How can a small protein cover a surface where acidic side chains lie among oily ones? Burying hydrophobic groups is generally favorable, but a carboxylate that loses its water needs another polar partner. This site on the endoribonuclease YbeY, from Gammaproteobacteria, poses that problem to a helical minibinder of 87 residues. All structures and effects described here are computed, and none is measured.

Target sequence: MTAAVTVDVQIASSVESIPDEKSIHSWIEEAIGSSGRAGESSREISVRVVDEEEGRTLNNQFRQKDKATNVLSFPAVGAGESGLPPELSQALGDIVICGPVVEREAAEQGKEVASHWAHLLVHGTLHLLGYDHEADVDANVMEKLETKILAARGIADPYTEQS

Starting binder sequence: LKGISAKDDFLAYRIAGLIVYYISLAGPSKEELDKVMDKLFKIYGLDVPSDEEFAEEIMQKVKDASGKSKKEKIEIIQEAILRRKLQ

A model of the two together, with the target as the first chain:
């Protein structure tokens, strides 16, 4: 039996480009399924879409950078390490995406806004699964996986030079 | 809510989601939920005074919301956590 993916979406932004919840779920499910880190248990992720003021405040309060950023990922604490019941071990964590930043970046980079949303949803999900791009070797692994996931649905490589 | 930072509002949302999820999967006693909630508040760094009576209140709110969506349940529990914090 294939493990289920649950996505809880909270919309706290008025931008019109936000994908519908089915699309958000589908991209996250694809990222988990393509990663090789899906596991055999059901997985749970929350997504909060925010405006620029909340995005700036969260980035400042959690990352000490007083500016909005496109996506923040907050991995969940593992059940065994925290003493939490095993039922909660399926929670991967939370993704915060700032709608106005997504739209601005898509415009600046000449990308379809829906493609940029898809990329950031995949990117944030891979971070929750433990992928990292701090070192160049790790970034290559993560970026290649992102590109593969996006290409399966016809979205161009987000890491190529913008036209 | 007045007096609540964006960080605390977001942390309450995260914790509320986990509480609703745990209740649906495990059907805990109030003693079990109290222990889980206490750990979640400490792990996520949200200063909320919690006890078995509050855990029972949370269970009752989830029960009273049985006809509502999961999103609505999470928002109800998020608000309950924040109101408890403000006490």
């Amino acid at each position: 039996m294939t493990a289920a993916v649950t996505v809880d979406v909270q919309i706290a932004s008025s931008v019109e480009s936000i994908p519908d919840e089915k699309s958000i779920h589908s991209w996250i499910e694809e990222a988990i399924g393509s990663s090789g880190r899906a596991g055999e248990s059901s997985r749970e992720i929350s997504v909060r879409v925010v405006d620029e003021e909340e995005g700036r405040t969260l980035n400042n309060q959690f990352r000490q950078k007083d500016k909005a950023t496109n996506v923040l990922s907050f991995p969940a604490v593992g059940a065994g390490e925290s003493g939490l019941p095993p039922e909660l071990s399926q929670a991967l964590g939370d993704i915060v995406i700032c709608g106005p930043v997504v739209e601005r970046e898509a415009a600046e980079q000449g990308k379809e806004v829906a493609s940029h949303w898809a990329h950031l949803l995949v990117h944030g999900t891979l971070h929750l699964l433990g992928y990292d791009h701090e070192a160049d070797v790790d970034a290559n692994v993560m970026e290649k996986l992102e590109t593969k996931i996006l290409a399966a649905r016809g979205i161009a490589d987000p890491y190529t030079e913008q036209s | 809510l007045k007096g609540i930072s964006a960080k605390d509002d977001f942390l309450a949302y995260r914790i509320a989601g986990l509480i609703v999820y745990y209740i649906s999967l495990a059907g805990p006693s109030k003693e079990e939920l109290d222990k889980v909630m206490d750990k979640l508040f400490k792990i996520y760094g949200l200063d909320v005074p919690s006890d078995e009576e509050f855990a029972e209140e949370i269970m009752q709110k989830v029960k009273d919301a049985s006809g509502k969506s999961k999103k609505e349940k999470i928002e109800i529990i998020q608000e309950a956590i924040l109101r408890r914090k403000l006490q």

Each design is made from, and compared with, the best one so far, called the reference. The starting binder is the first reference, and all substitutions are in the binder.

Design 1 makes K7→V and V36→I. K7, in helix 1, rests against target Q61 and F62 and has a backbone hydrogen bond with Q61, while V36, in helix 2, touches target P85. With these substitutions, would you predict a stronger or weaker binder?

Result: Neither; predicted binding is comparable to before. V7 and I36 keep the same neighbors. The Q61 hydrogen bond goes, and binder R14 gains one to the backbone of target P75, so small gains and losses may cancel. The reference stays.

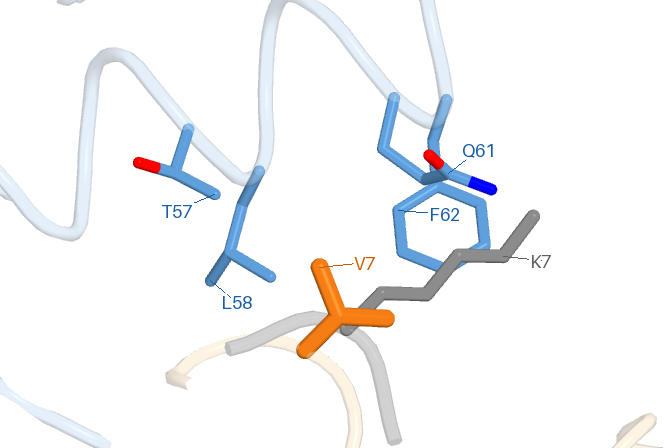
K7→V beside target Q61 and F62, with the old side chain in gray, the new one in orange and target residues in blue. Dashes in these pictures mark polar contacts in a single prediction; the text follows the consensus of the predictions, so the two can differ.

Design 2 pairs K7→N, at the same contact with target Q61 and F62, with L25→G, at a helix 1 leucine that lies against target E87. Is this variant predicted to weaken or strengthen the association?

Result: It weakens the predicted association and is set aside. The binder cannot be placed reliably, so the new contacts are unknown. Asparagine and glycine both favor helices less than the residues they replace, which may unsettle helix 1.

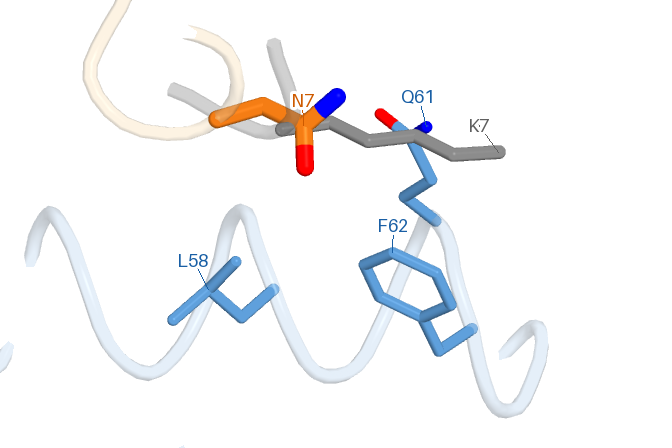
K7→N near target L58, Q61 and F62.

Design 3 makes L11→V and R14→K in helix 1. L11 touches target F62. R14 lies against target F74, hydrogen bonds to its backbone and forms a salt bridge with target D94. Should this be considered a predicted gain-of-binding variant?

Result: No, it loses predicted binding, and the reference stays. No dependable arrangement of the complex emerges. Lysine keeps the charge but lacks arginine's broad hydrogen-bonding group, and valine is shorter than leucine, so either change could be responsible.

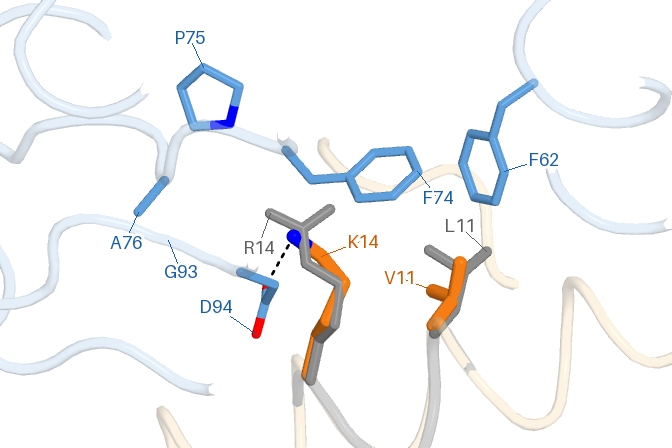
R14→K and L11→V with target F62, F74 and D94.

Design 4 combines R14→V, at the arginine that links target F74 and D94, with L40→Q, at a helix 2 leucine that meets target L84. What is this pair likely to do to binding?

Result: Likely diminish it, by a wide predicted margin. The modelled complex is too uncertain to read. Valine cannot supply arginine's polar bonds and glutamine puts an amide at an oily contact, so both helices may lose their hold. Neither substitution is kept.

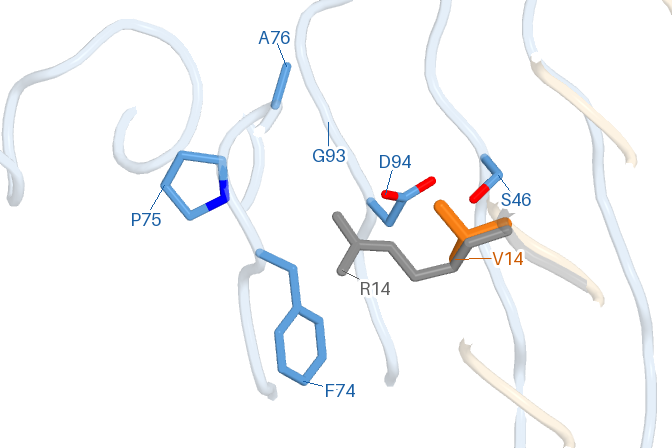
R14→V facing target F74, P75 and D94.

Design 5 makes only L25→Q, at the leucine resting on target E87. Would you expect a stronger or weaker binder?

Result: Neither; the prediction is about the same, and the reference is unchanged. Q25 still lies against target E87, suggesting that this contact does not require a hydrophobic side chain.

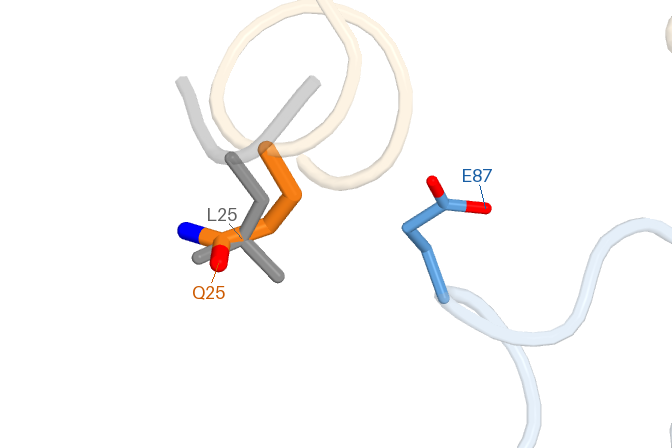
L25→Q next to target E87.

Design 6 makes A6→V and G17→R in helix 1. A6 touches target T57, and G17 has no consistent contact with the target. Does this variant weaken or strengthen the modelled association?

Result: It strengthens it greatly in the model and becomes the reference. V6 reaches target E54 and L58 as well as T57. R17 forms salt bridges with target D8 and D94, lies against S46 and hydrogen bonds to the G93 backbone, although binder D9 loses its salt bridge with target R48. Fuller packing and a positive partner for the acidic strands plausibly both help, but their shares cannot be separated.

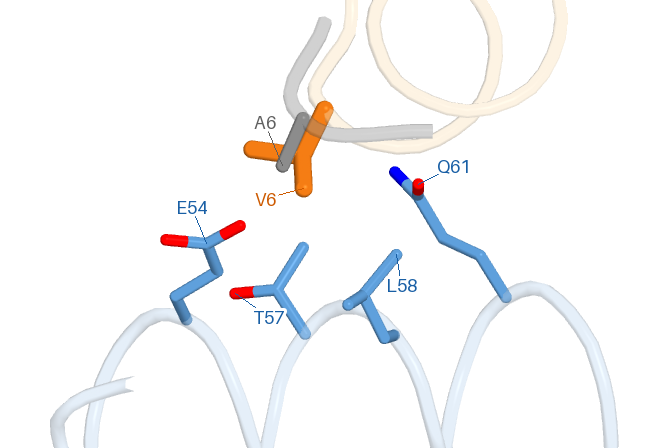
A6→V among target E54, T57 and L58.

Design 7 makes L11→Y and Y44→F. Binder L11 sits against target F62, while binder Y44, in helix 2, only grazes target A76 and V77. Should this count as a predicted gain-of-binding variant?

Result: No, predicted binding falls sharply, and both substitutions are dropped. Y11 still meets target F62 and F44 settles against target V77. Binder R17 loses its salt bridge with target D8 and gains a hydrogen bond to S46. These modest shifts do not explain so large a loss.

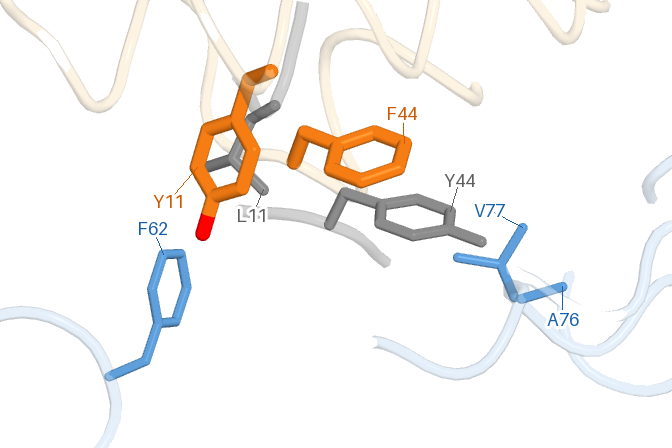
Y44→F and L11→Y with target F62, A76 and V77.

Design 8 makes Y44→I alone, at the same tyrosine beside target A76 and V77. What is it likely to do to binding?

Result: Likely diminish it, according to the prediction, so Y44 stays. I44 contacts target V77, and binder R17 again loses its salt bridge with target D8. Both replacements for Y44 lack its hydroxyl, which may matter more than the light contact suggests.

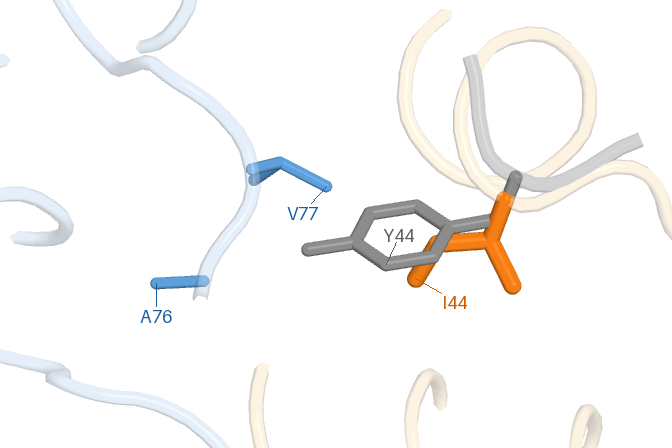
Y44→I beside target A76 and V77.

Design 9 makes R14→K and R17→F. In the reference, R14 bonds to target D94 and the backbones of F74 and P75, and R17 to target D8, D94 and the backbone of G93. Would you call the outcome a stronger or weaker predicted binder?

Result: Much weaker in the prediction, so both arginines stay. K14 keeps the salt bridge with target D94 but loses the backbone hydrogen bonds. F17 lies against target D8, E44 and S46 with no polar bonds. The likely cost is covering carboxylates and backbone groups while offering them too few partners.

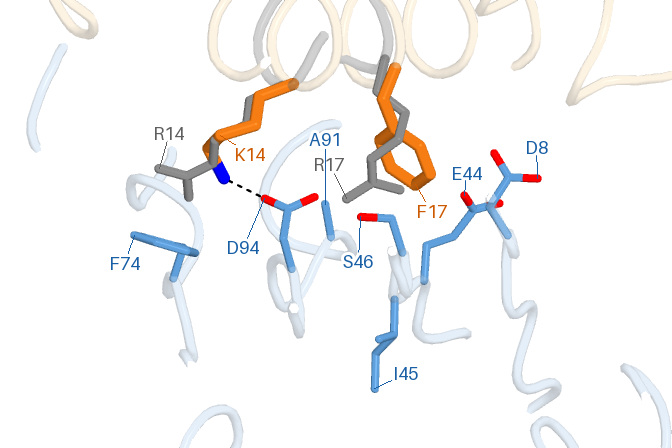
R17→F and R14→K with target D8, E44, S46, F74 and D94.

Design 10 makes Y13→R and K70→R. Y13, in helix 1, rests on target Q10 and S46, and K70, in helix 4, forms a salt bridge with target D8. Is the association expected to weaken or strengthen?

Result: The predicted association strengthens, and this design becomes the reference. R13 takes over the salt bridge with target D8 from binder R17 and K70 while still touching target Q10. R70 pairs with target E44, and binder K71 gains a hydrogen bond to the backbone of target V9. The added positive charge probably lets the binder serve the acidic residues more evenly.

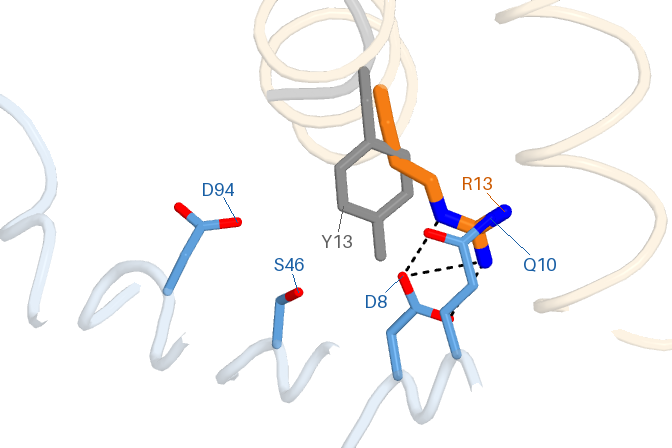
Y13→R near target D8, Q10 and S46.

Design 11 makes R14→Q and I74→V. R14 holds target D94 and the F74 and P75 backbones, whereas binder I74, in helix 4, just brushes target D8. Should a gain of binding be expected?

Result: No, it loses a great deal of predicted binding and is not kept. Q14 hydrogen bonds to target D94 but gives up the salt bridge and backbone bonds, and V74 has no lasting target contact. Position 14 is the likelier cause, since every design that replaces R14 fares worse, although none changes it alone.

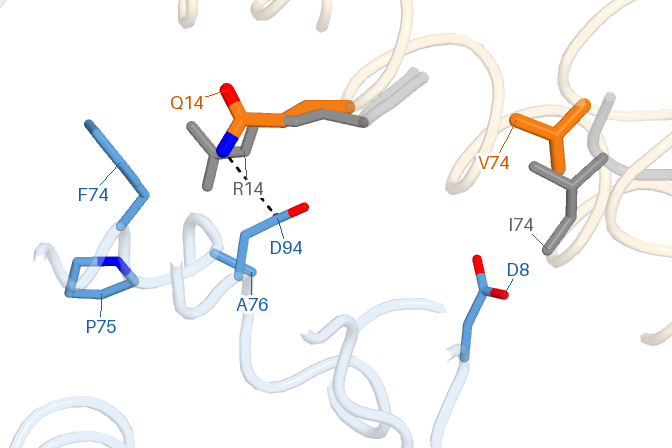
R14→Q and I74→V with target D8, F74, P75 and D94.

Design 12 makes Y21→K. This helix 1 tyrosine lies against target E44 and Q90 and hydrogen bonds to Q90. What is the substitution likely to do to binding?

Result: Likely nothing; the prediction is about level, and the reference stays. K21 only skims target E44 and Q90, which suggests that the tyrosine's contacts bring little net benefit.

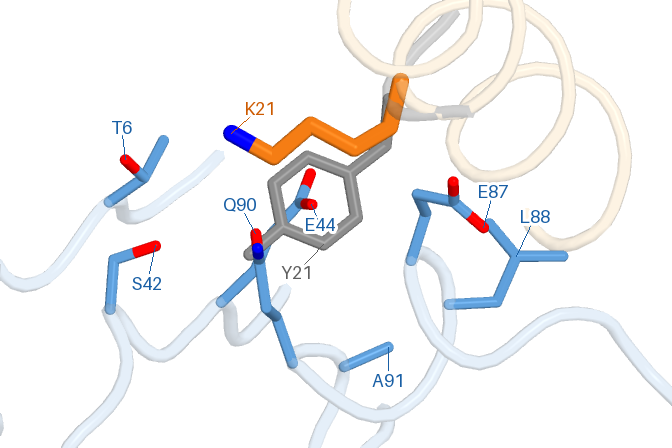
Y21→K near target E44, L88 and Q90.

Design 13 makes K7→M and R17→K. K7 contacts target Q61 and F62, and R17 now forms salt bridges with target E44 and D94, bonds to the G93 backbone and touches D8 and S46. Would you predict a stronger or weaker binder?

Result: Weaker, as modelled, and the reference stands. K17 keeps those polar bonds but no longer touches target D8. M7 lacks the hydrogen bond to target Q61, and binder F10 and L11 lose contact with target D94 and F62, respectively. Looser seating of helix 1 may be the cause, through either substitution.

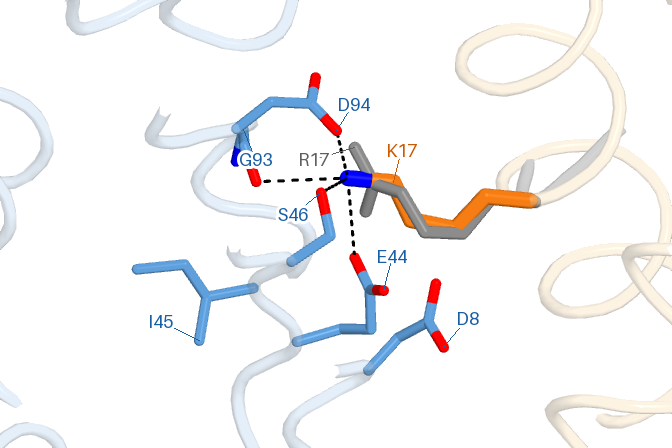
R17→K among target D8, E44, S46, G93 and D94.

Design 14 makes L40→V and R70→K. L40 touches target L84, while R70 rests on target T6 and forms a salt bridge with E44. Does this variant weaken or strengthen the computed association?

Result: It does neither in the computation and is not carried forward. V40 still reaches target L84, and K70 still pairs with target E44. That lysine serves here hints that Y13→R matters more than K70→R in design 10.

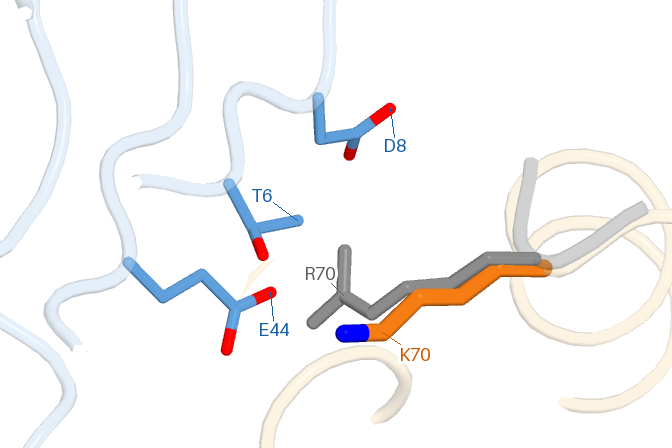
R70→K beside target T6, D8 and E44.

Design 15 makes Y21→L, at the tyrosine that touches target E44 and hydrogen bonds to Q90. Should this be considered a predicted gain-of-binding variant?

Result: Yes, it gains predicted binding and becomes the reference. L21 trades the tyrosine's partners for target L88, and binder L25 gains contact with target Q90. Leucine probably extends the hydrophobic cluster that binder L18 and Y22 form around target L88, a contact that lysine at this position does not make.

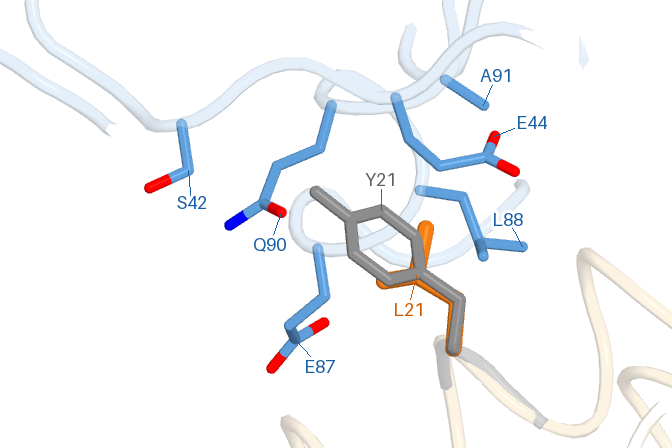
Y21→L near target E44, L88 and Q90.

Design 15 is the best overall. It carries A6→V, Y13→R, G17→R, Y21→L and K70→R, and its predicted binding is far better than that of the start, with a confidently modelled interface.

Final binder sequence: LKGISVKDDFLARRIARLIVLYISLAGPSKEELDKVMDKLFKIYGLDVPSDEEFAEEIMQKVKDASGKSRKEKIEIIQEAILRRKLQ

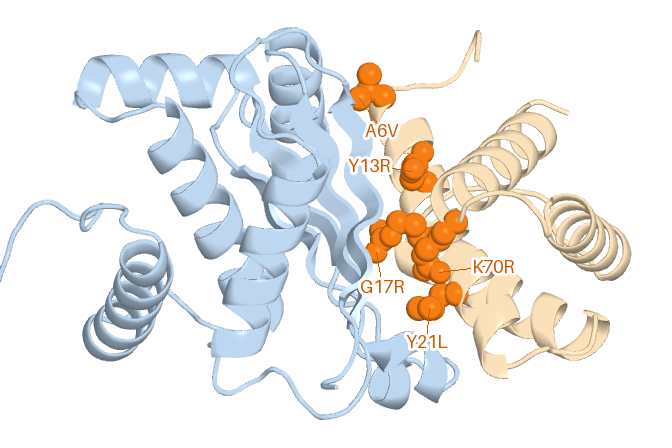
The whole final complex, with the target in pale blue, the binder in pale orange and side chains that differ from the start as orange spheres.

For this target, the predictions favor a helix with positive charge in the middle and hydrophobic packing on either side. Binder R13, R14 and R17 meet target D8, D94 and E44, and the latter two arginines also bond to the target backbone. Either arginine or lysine serves at binder position 70. On one side, binder V6, F10 and L11 cover the patch formed by target L58, F62, F74 and V96. On the other, binder L18, L21 and Y22 surround target L88, while aliphatic side chains at binder positions 36, 40 and 43 meet target P85, L84 and V77.

The predictions tolerate glutamine at binder position 25 and modest aliphatic swaps at 36 and 40, but favor keeping tyrosine at 44. On the evidence of paired substitutions, they argue against replacing R14 or R17, even with lysine, against valine or tyrosine in place of L11, and against putting poor helix formers into helix 1.